The target is a C-type lysozyme inhibitor domain-containing protein.

Target sequence: MNRYKYAAALLGLAMLAGCAGKDYAESQQWNRWVCDSQAEVFWRYADPAHEKVDVRMGGSDVVHRLSLEPSGSGELYSDGTLSFHAKGEEGLVYRTANDDLLGRGCKAP

Starting nanobody, numbered sequentially along the chain: QVQLQESGGGLVQAGGSLRLSCAASGSISSKYIMTWYRQAPGKQREWVATMSSSGSIEYASSVEGRFTLSRDNAKNTVYLQMNSLKPEDTAVYYCNLYQRGSDYWGQGTQVTVSS

Backbone model:
């Protein structure tokens, strides 16, 4: 089953809200992932097609809107300063310019 | 296109030391994340320590203060110095290189700490 099929309910909400695409992310619950280092990552889809995500680190109120990029596996999202790479049920977060790791092995507790 | 080779494992008495090496060959990016994991029989793989190409380092709490990462960029090699070894450090130690969206794994090296 393709995860885009789960968007029928989410697309229904977004379609009923009309042209509220910029507000789509605000209707989504945050996914809280905990990394191997115990860092926390909060993320949510920012559009029904899953082409963008919002990401913030625990302890920060700065939200990054990241866009899908080509990758060898999984979904790699980036805005040029922060990268979030989801591979199935876990992922990693790093600073894009220098690959400084912010969290690895991040997954739902 | 990238190959990793761990070495330096062996048998050591509790309280002893070992130094593991992870040598990388092939097309190595200037931007990467190198991670040590370990896995004991019947247990899940456990994160040990991470170094990024910038030199940023983090350790698992179970090894912090006893294990030290360092690197030799000329040899494309990362070292894990393991001091004050305990029987619970017994595992196969693996290195992983993440670069440009791909993971590369070594074959592992056995570390056995006898009491």

Every structure here is computed, and every binding outcome is a prediction drawn from those structures rather than a measurement.

## Step 1: S52G

Binder S52, in CDR2, hydrogen-bonds to target D100. The S52G variant is predicted to greatly underperform the incumbent, the best design so far, which here is the starting nanobody. The variant has no reliable docked pose and is dropped. Glycine removes the hydroxyl and loosens the backbone, which this particular interface may lack the support to absorb.

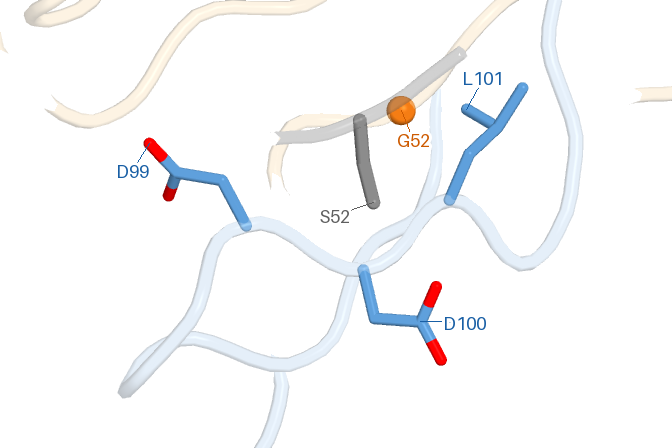
S52G near target D99, D100 and L101, with the old side chain in gray, the new one in orange and the target's residues in blue. Only one of the repeated predictions is pictured each time, with dashes for its possible hydrogen bonds; only those that persist from model to model count as bonds in the text.

## Step 2: Y98N

Binder Y98, in CDR3, lies against target H85, L92 and Y94 and hydrogen-bonds to H85 and Y94. After Y98N, predicted affinity for the target is much lower. The complex cannot be placed with confidence, and Y98 stays. Asparagine can form hydrogen bonds, but it probably lacks the reach and broad aromatic face needed to cover these strand residues.

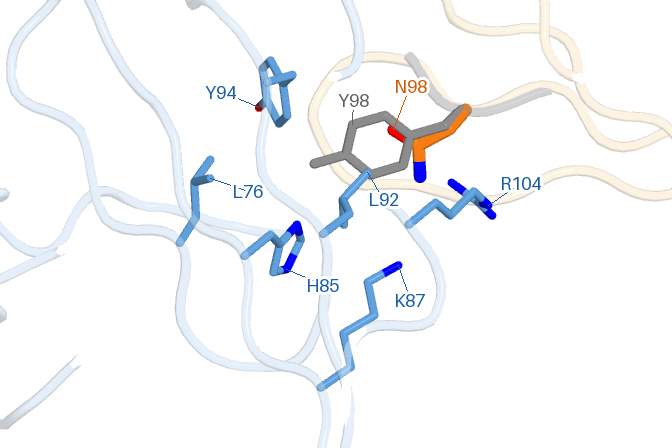
Y98N overlaid on the incumbent's pose, with target H85, L92 and Y94.

## Step 3: N96D

Binder N96, in CDR3, hydrogen-bonds to target R104. In the presence of N96D, modelled binding appears essentially unaffected. The aspartate forms a salt bridge with R104. Elsewhere, binder K31 gains contact with target A97, including a hydrogen bond to its backbone, while binder W47 loses touch with target S37. Either small polar side chain seems to suit the arginine, perhaps because the cost of stripping water from a charge offsets the added attraction. The incumbent keeps N96.

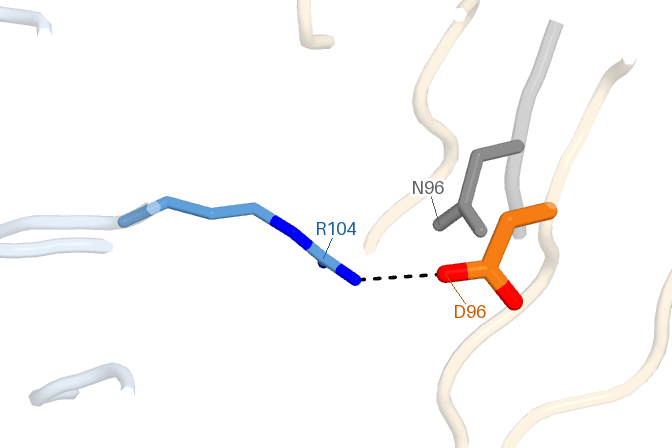
N96D beside target R104.

## Step 4: S56T

Binder S56, in CDR2, only grazes target D100. If S56T is applied, binding is expected to stay roughly flat. Threonine hydrogen-bonds to D100, and binder K31 gains a hydrogen bond to the backbone of target A97. Binder S52 and S54 already serve D100 in the incumbent, so another donor may add little. The substitution is not kept.

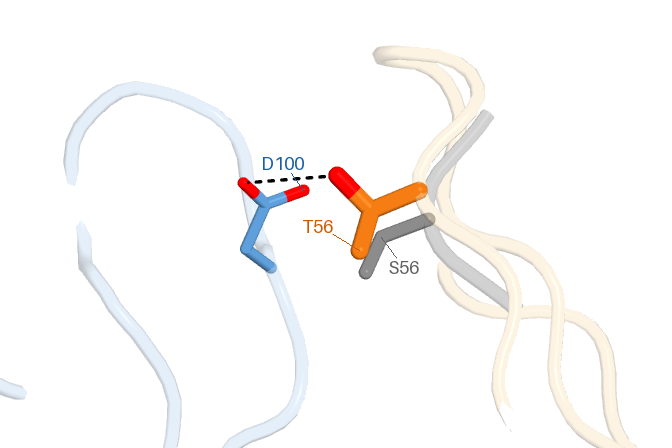
S56T beside target D100.

## Step 5: I33L and D103E

Binder I33, in CDR1, rests against target Y94, D99 and L101, while binder D103, in CDR3, forms salt bridges with target K87 and R104. With I33L and D103E in place, predicted binding rises. L33 keeps the old contacts and also reaches target L92, E103 retains the salt bridges, and binder G101 gains a backbone-to-backbone hydrogen bond with target G72. Leucine may fit the hydrophobic patch more fully, and the longer glutamate may let CDR3 settle differently, but neither can be credited alone. Both substitutions enter the incumbent.

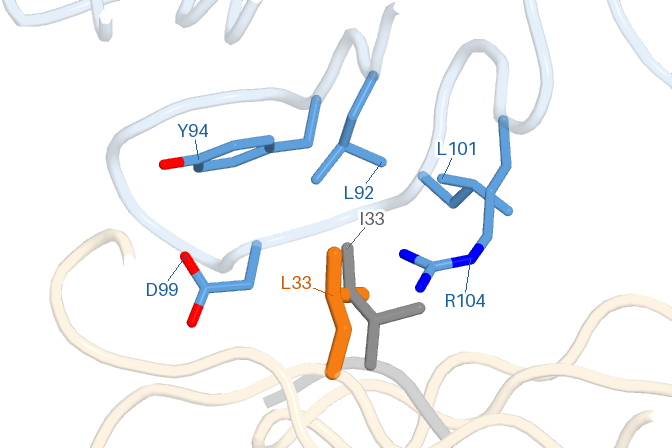
I33L among target L92, Y94, D99 and L101.

## Step 6: E58Q

Binder E58, in CDR2, has no persistent contact with the target. The binder bearing E58Q is predicted to stick to the target better than the incumbent. Q58 leans on target L101 and hydrogen-bonds to its backbone. A neutral amide can donate a hydrogen bond where a carboxylate cannot, and shedding a negative charge may also help near the target's acidic D99 and D100. E58Q is carried forward.

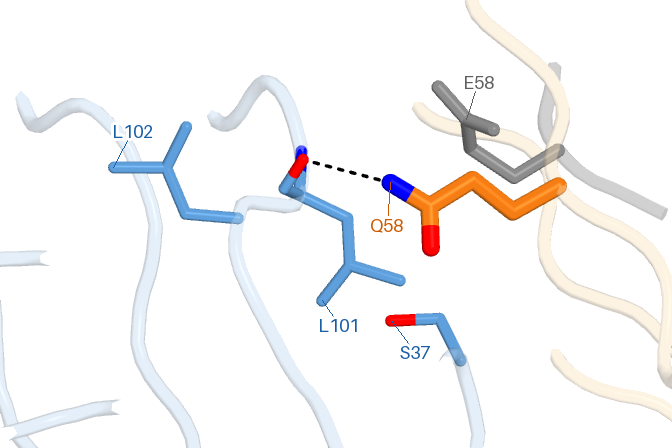
E58Q with target S37, L101 and L102.

## Step 7: S52T and S56D

In CDR2, binder S52 hydrogen-bonds to target D100, and binder S56 brushes the same residue. The S52T and S56D variant's computed binding falls far short of the incumbent's. No dependable pose emerges, and both substitutions are discarded. Threonine's extra methyl may crowd position 52, and an aspartate at 56 may repel D100. This step cannot separate the two effects.

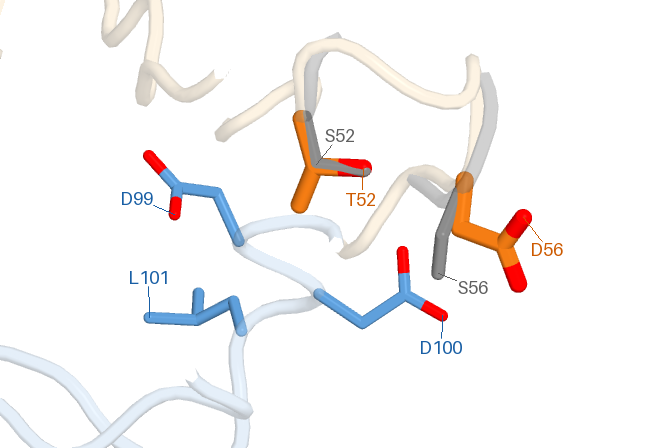
S52T and S56D overlaid on the incumbent's pose, with target D99, D100 and L101.

## Step 8: N96R

Binder N96 hydrogen-bonds to target R104. After N96R, the expected affinity is much lower. The docking becomes uncertain, so N96 remains. Asparagine and aspartate are both short and can accept a hydrogen bond from R104, whereas arginine probably brings too much bulk and sets one positive charge against another.

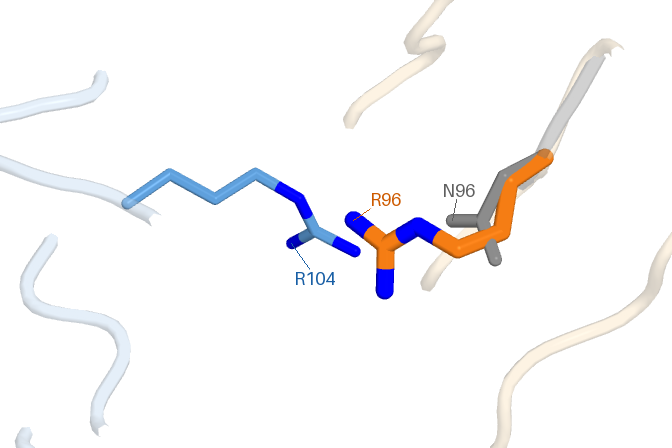
N96R overlaid on the incumbent's pose, with target R104.

## Step 9: S52L

Binder S52 offers its hydroxyl to target D100. In the presence of S52L, predicted binding appears greatly diminished. The variant finds no convincing pose and is set aside. A large nonpolar side chain probably fits poorly where CDR2 runs close to the target's acidic D99 and D100.

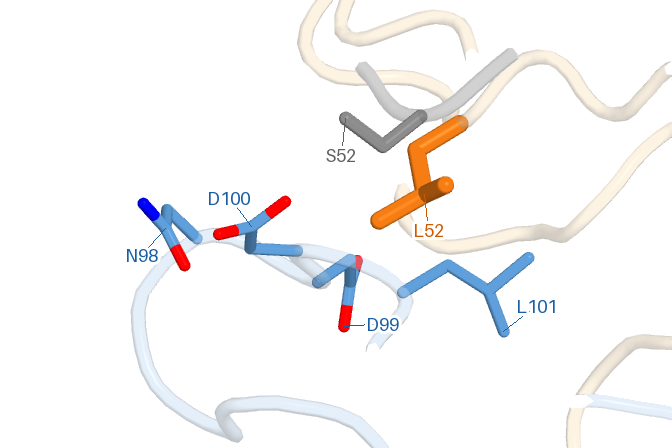
S52L near target N98, D99, D100 and L101.

## Step 10: S54N

Binder S54, in CDR2, hydrogen-bonds to target D100. If S54N is applied, binding is predicted to go down. N54 still hydrogen-bonds to D100, so the contacts do not explain the decline. The larger amide may sit less comfortably in this turn. The incumbent keeps serine.

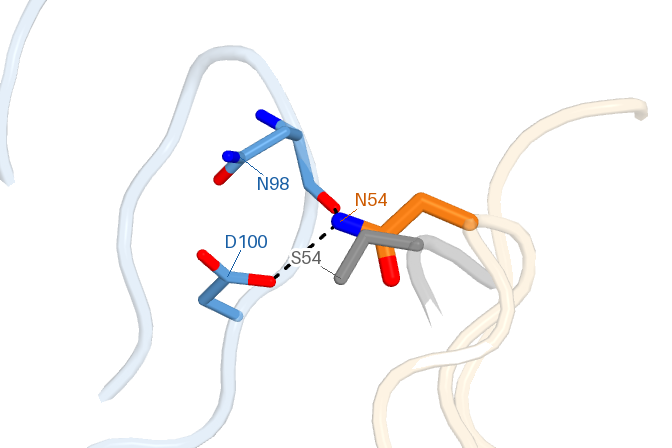
S54N with target N98 and D100.

## Step 11: T50K and S54N

In CDR2, binder T50 sits against target L101, and binder S54 hydrogen-bonds to target D100. With T50K and S54N in place, modelled binding falls sharply. There is no trustworthy pose, and neither substitution is kept. S54N alone carries a smaller penalty, which suggests that T50K adds to the damage, although it is not tested by itself. A long, charged lysine is a plausible misfit against a leucine and near target R104.

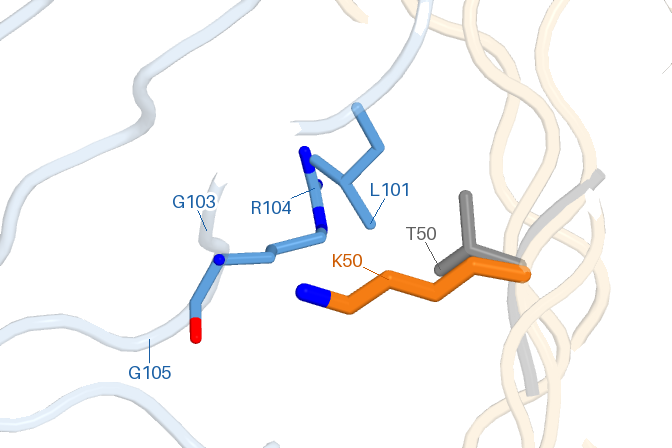
T50K overlaid on the incumbent's pose, with target L101 and R104.

## Step 12: Y98K

Binder Y98 covers target H85, L92 and Y94, with hydrogen bonds to H85 and Y94. The binder bearing Y98K is expected to stick far worse than the incumbent. Its position on the target is unresolved, and tyrosine stays. Lysine has the length that asparagine lacks but no ring, and it brings a positive charge near target R104. Both results suggest that this site depends on tyrosine's combination of flat surface and hydroxyl.

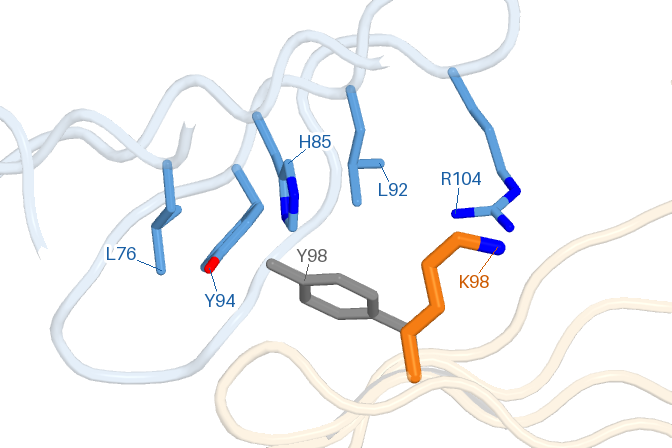
Y98K overlaid on the incumbent's pose, with target H85, L92, Y94 and R104.

## Step 13: L33T

Binder L33 nestles against target L92, Y94, D99 and L101. The L33T variant is predicted to underperform the incumbent by a wide margin. It yields no reliable complex and is dropped. Isoleucine and leucine both support a docked pose, so threonine is probably too small and too polar to cover this largely hydrophobic patch.

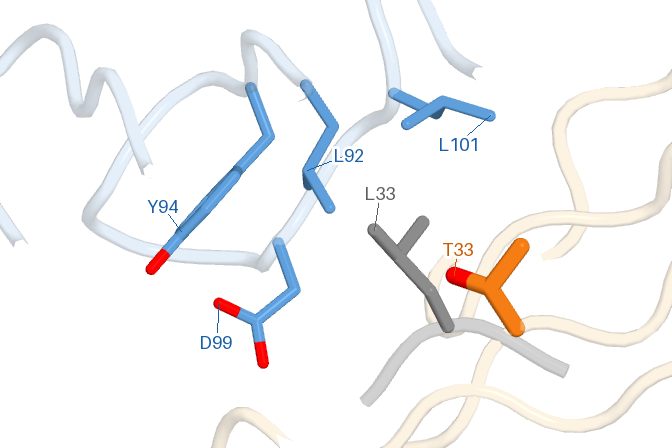
L33T among target L92, Y94, D99 and L101.

## Step 14: N96R and G101R

In CDR3, binder N96 hydrogen-bonds to target R104, and binder G101 lightly touches target S71, G72, L76 and H85. After N96R and G101R, computed affinity is much lower. No clear pose is found, and the incumbent stands. N96R alone produces a similar predicted loss, so this step shows little about G101R beyond its failure to compensate.

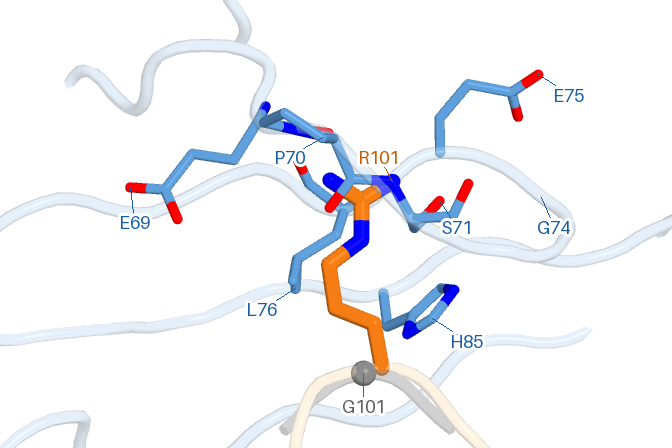
G101R overlaid on the incumbent's pose, with target S71, L76 and H85.

## Step 15: S52G

Binder S52 hydrogen-bonds to target D100 in an incumbent that now carries I33L, E58Q and D103E. In the presence of S52G, predicted binding appears enhanced. G52 gives up the hydrogen bond and only skims target D99, but binder K31 gains a salt bridge with D99 and binder S54 comes to rest against target N98.

The same substitution is strongly unfavorable in step 1, so its predicted effect depends on the background. With the interface better supported elsewhere, removing the side chain may let CDR1 and CDR2 settle closer to the target. That reading also fits the poor results with larger residues at 52. S52G joins the incumbent.

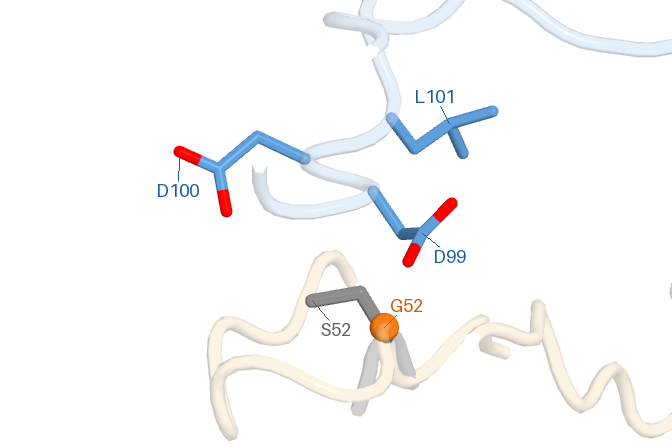
S52G near target D99, D100 and L101.

## Step 16: S53Y and G101N

Binder S53, in CDR2, hydrogen-bonds to target D99, while binder G101 makes glancing contact with target S71, G72, L76 and H85. If S53Y and G101N are applied, binding is expected to go down steeply. The pose is too uncertain to interpret, and both are discarded. Each puts a larger residue close to the target, so crowding is plausible, but either or both could be responsible.

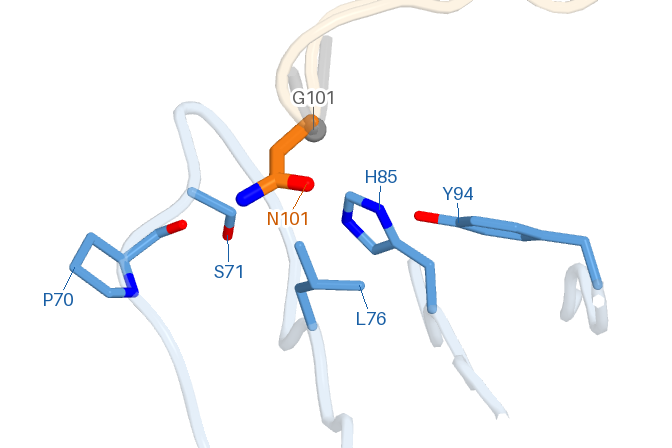
G101N overlaid on the incumbent's pose, with target S71, L76, H85 and Y94.

## Step 17: L33D

Binder L33 contacts target L92, Y94, D99 and L101. With L33D in place, predicted binding falls drastically. No credible pose remains, and leucine is retained. Like threonine, aspartate gives up nonpolar surface, and it probably also forces a negative charge into a hydrophobic patch beside target D99.

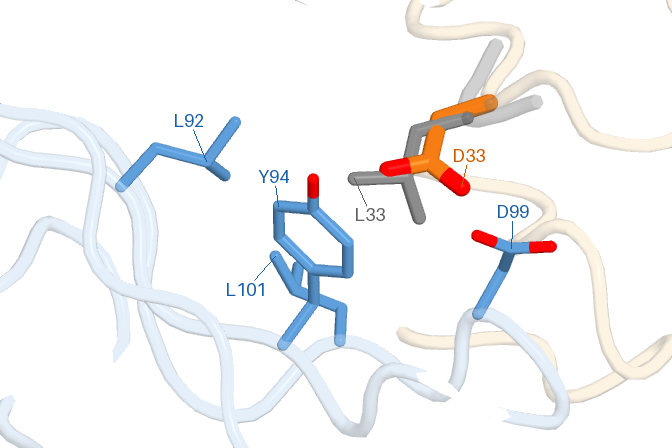
L33D overlaid on the incumbent's pose, with target L92, Y94, D99 and L101.

## The final design

The best design overall comes from step 15 and carries I33L, S52G, E58Q and D103E. It has a confidently modelled interface and is predicted to bind far better than the starting nanobody.

Final sequence: QVQLQESGGGLVQAGGSLRLSCAASGSISSKYLMTWYRQAPGKQREWVATMGSSGSIQYASSVEGRFTLSRDNAKNTVYLQMNSLKPEDTAVYYCNLYQRGSEYWGQGTQVTVSS

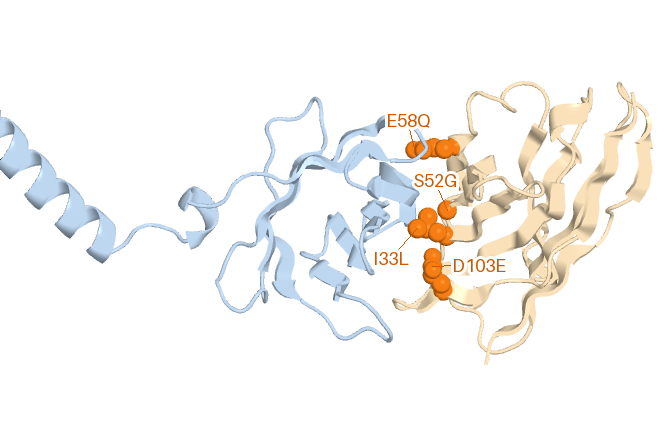
The final complex, with the target in pale blue, the binder in pale orange and the side chains that differ from the start as orange spheres.

## What this target wants

The predictions favor nonpolar and aromatic cover over the target's strand residues H85, L92, Y94 and L101. Binder position 33 needs a sizeable aliphatic side chain such as leucine, and position 98 prefers tyrosine. The polar or charged replacements tried at either position bring large predicted losses. Binder T50 and Q58 also lie against L101, and glutamine is favored over glutamate at 58, where it hydrogen-bonds to the target's backbone.

Along the target's T96 to D100 stretch, the models favor a positive charge and small hydrogen-bond donors. Binder K31 pairs with D99 and bonds to the backbone of T96 and A97, while S53 serves D99 and both S54 and S56 serve D100. Position 52 should stay small, with glycine favored only in the later background. Added bulk in this part of CDR2 is neutral at best.

Target R104 is best met by hydrogen-bond acceptors and negative charge. The final design supplies Y37, N96 and E103, with aspartate an equal alternative at 96 in the starting background and arginine there one to avoid. The binder's framework also takes part, with R45 pairing with target E90 and W47 resting on target D36 and S37, although neither position is varied. Changes at binder T50, S53 and G101 occur only within unfavorable pairs, so keeping those residues is a precaution rather than a demonstrated need.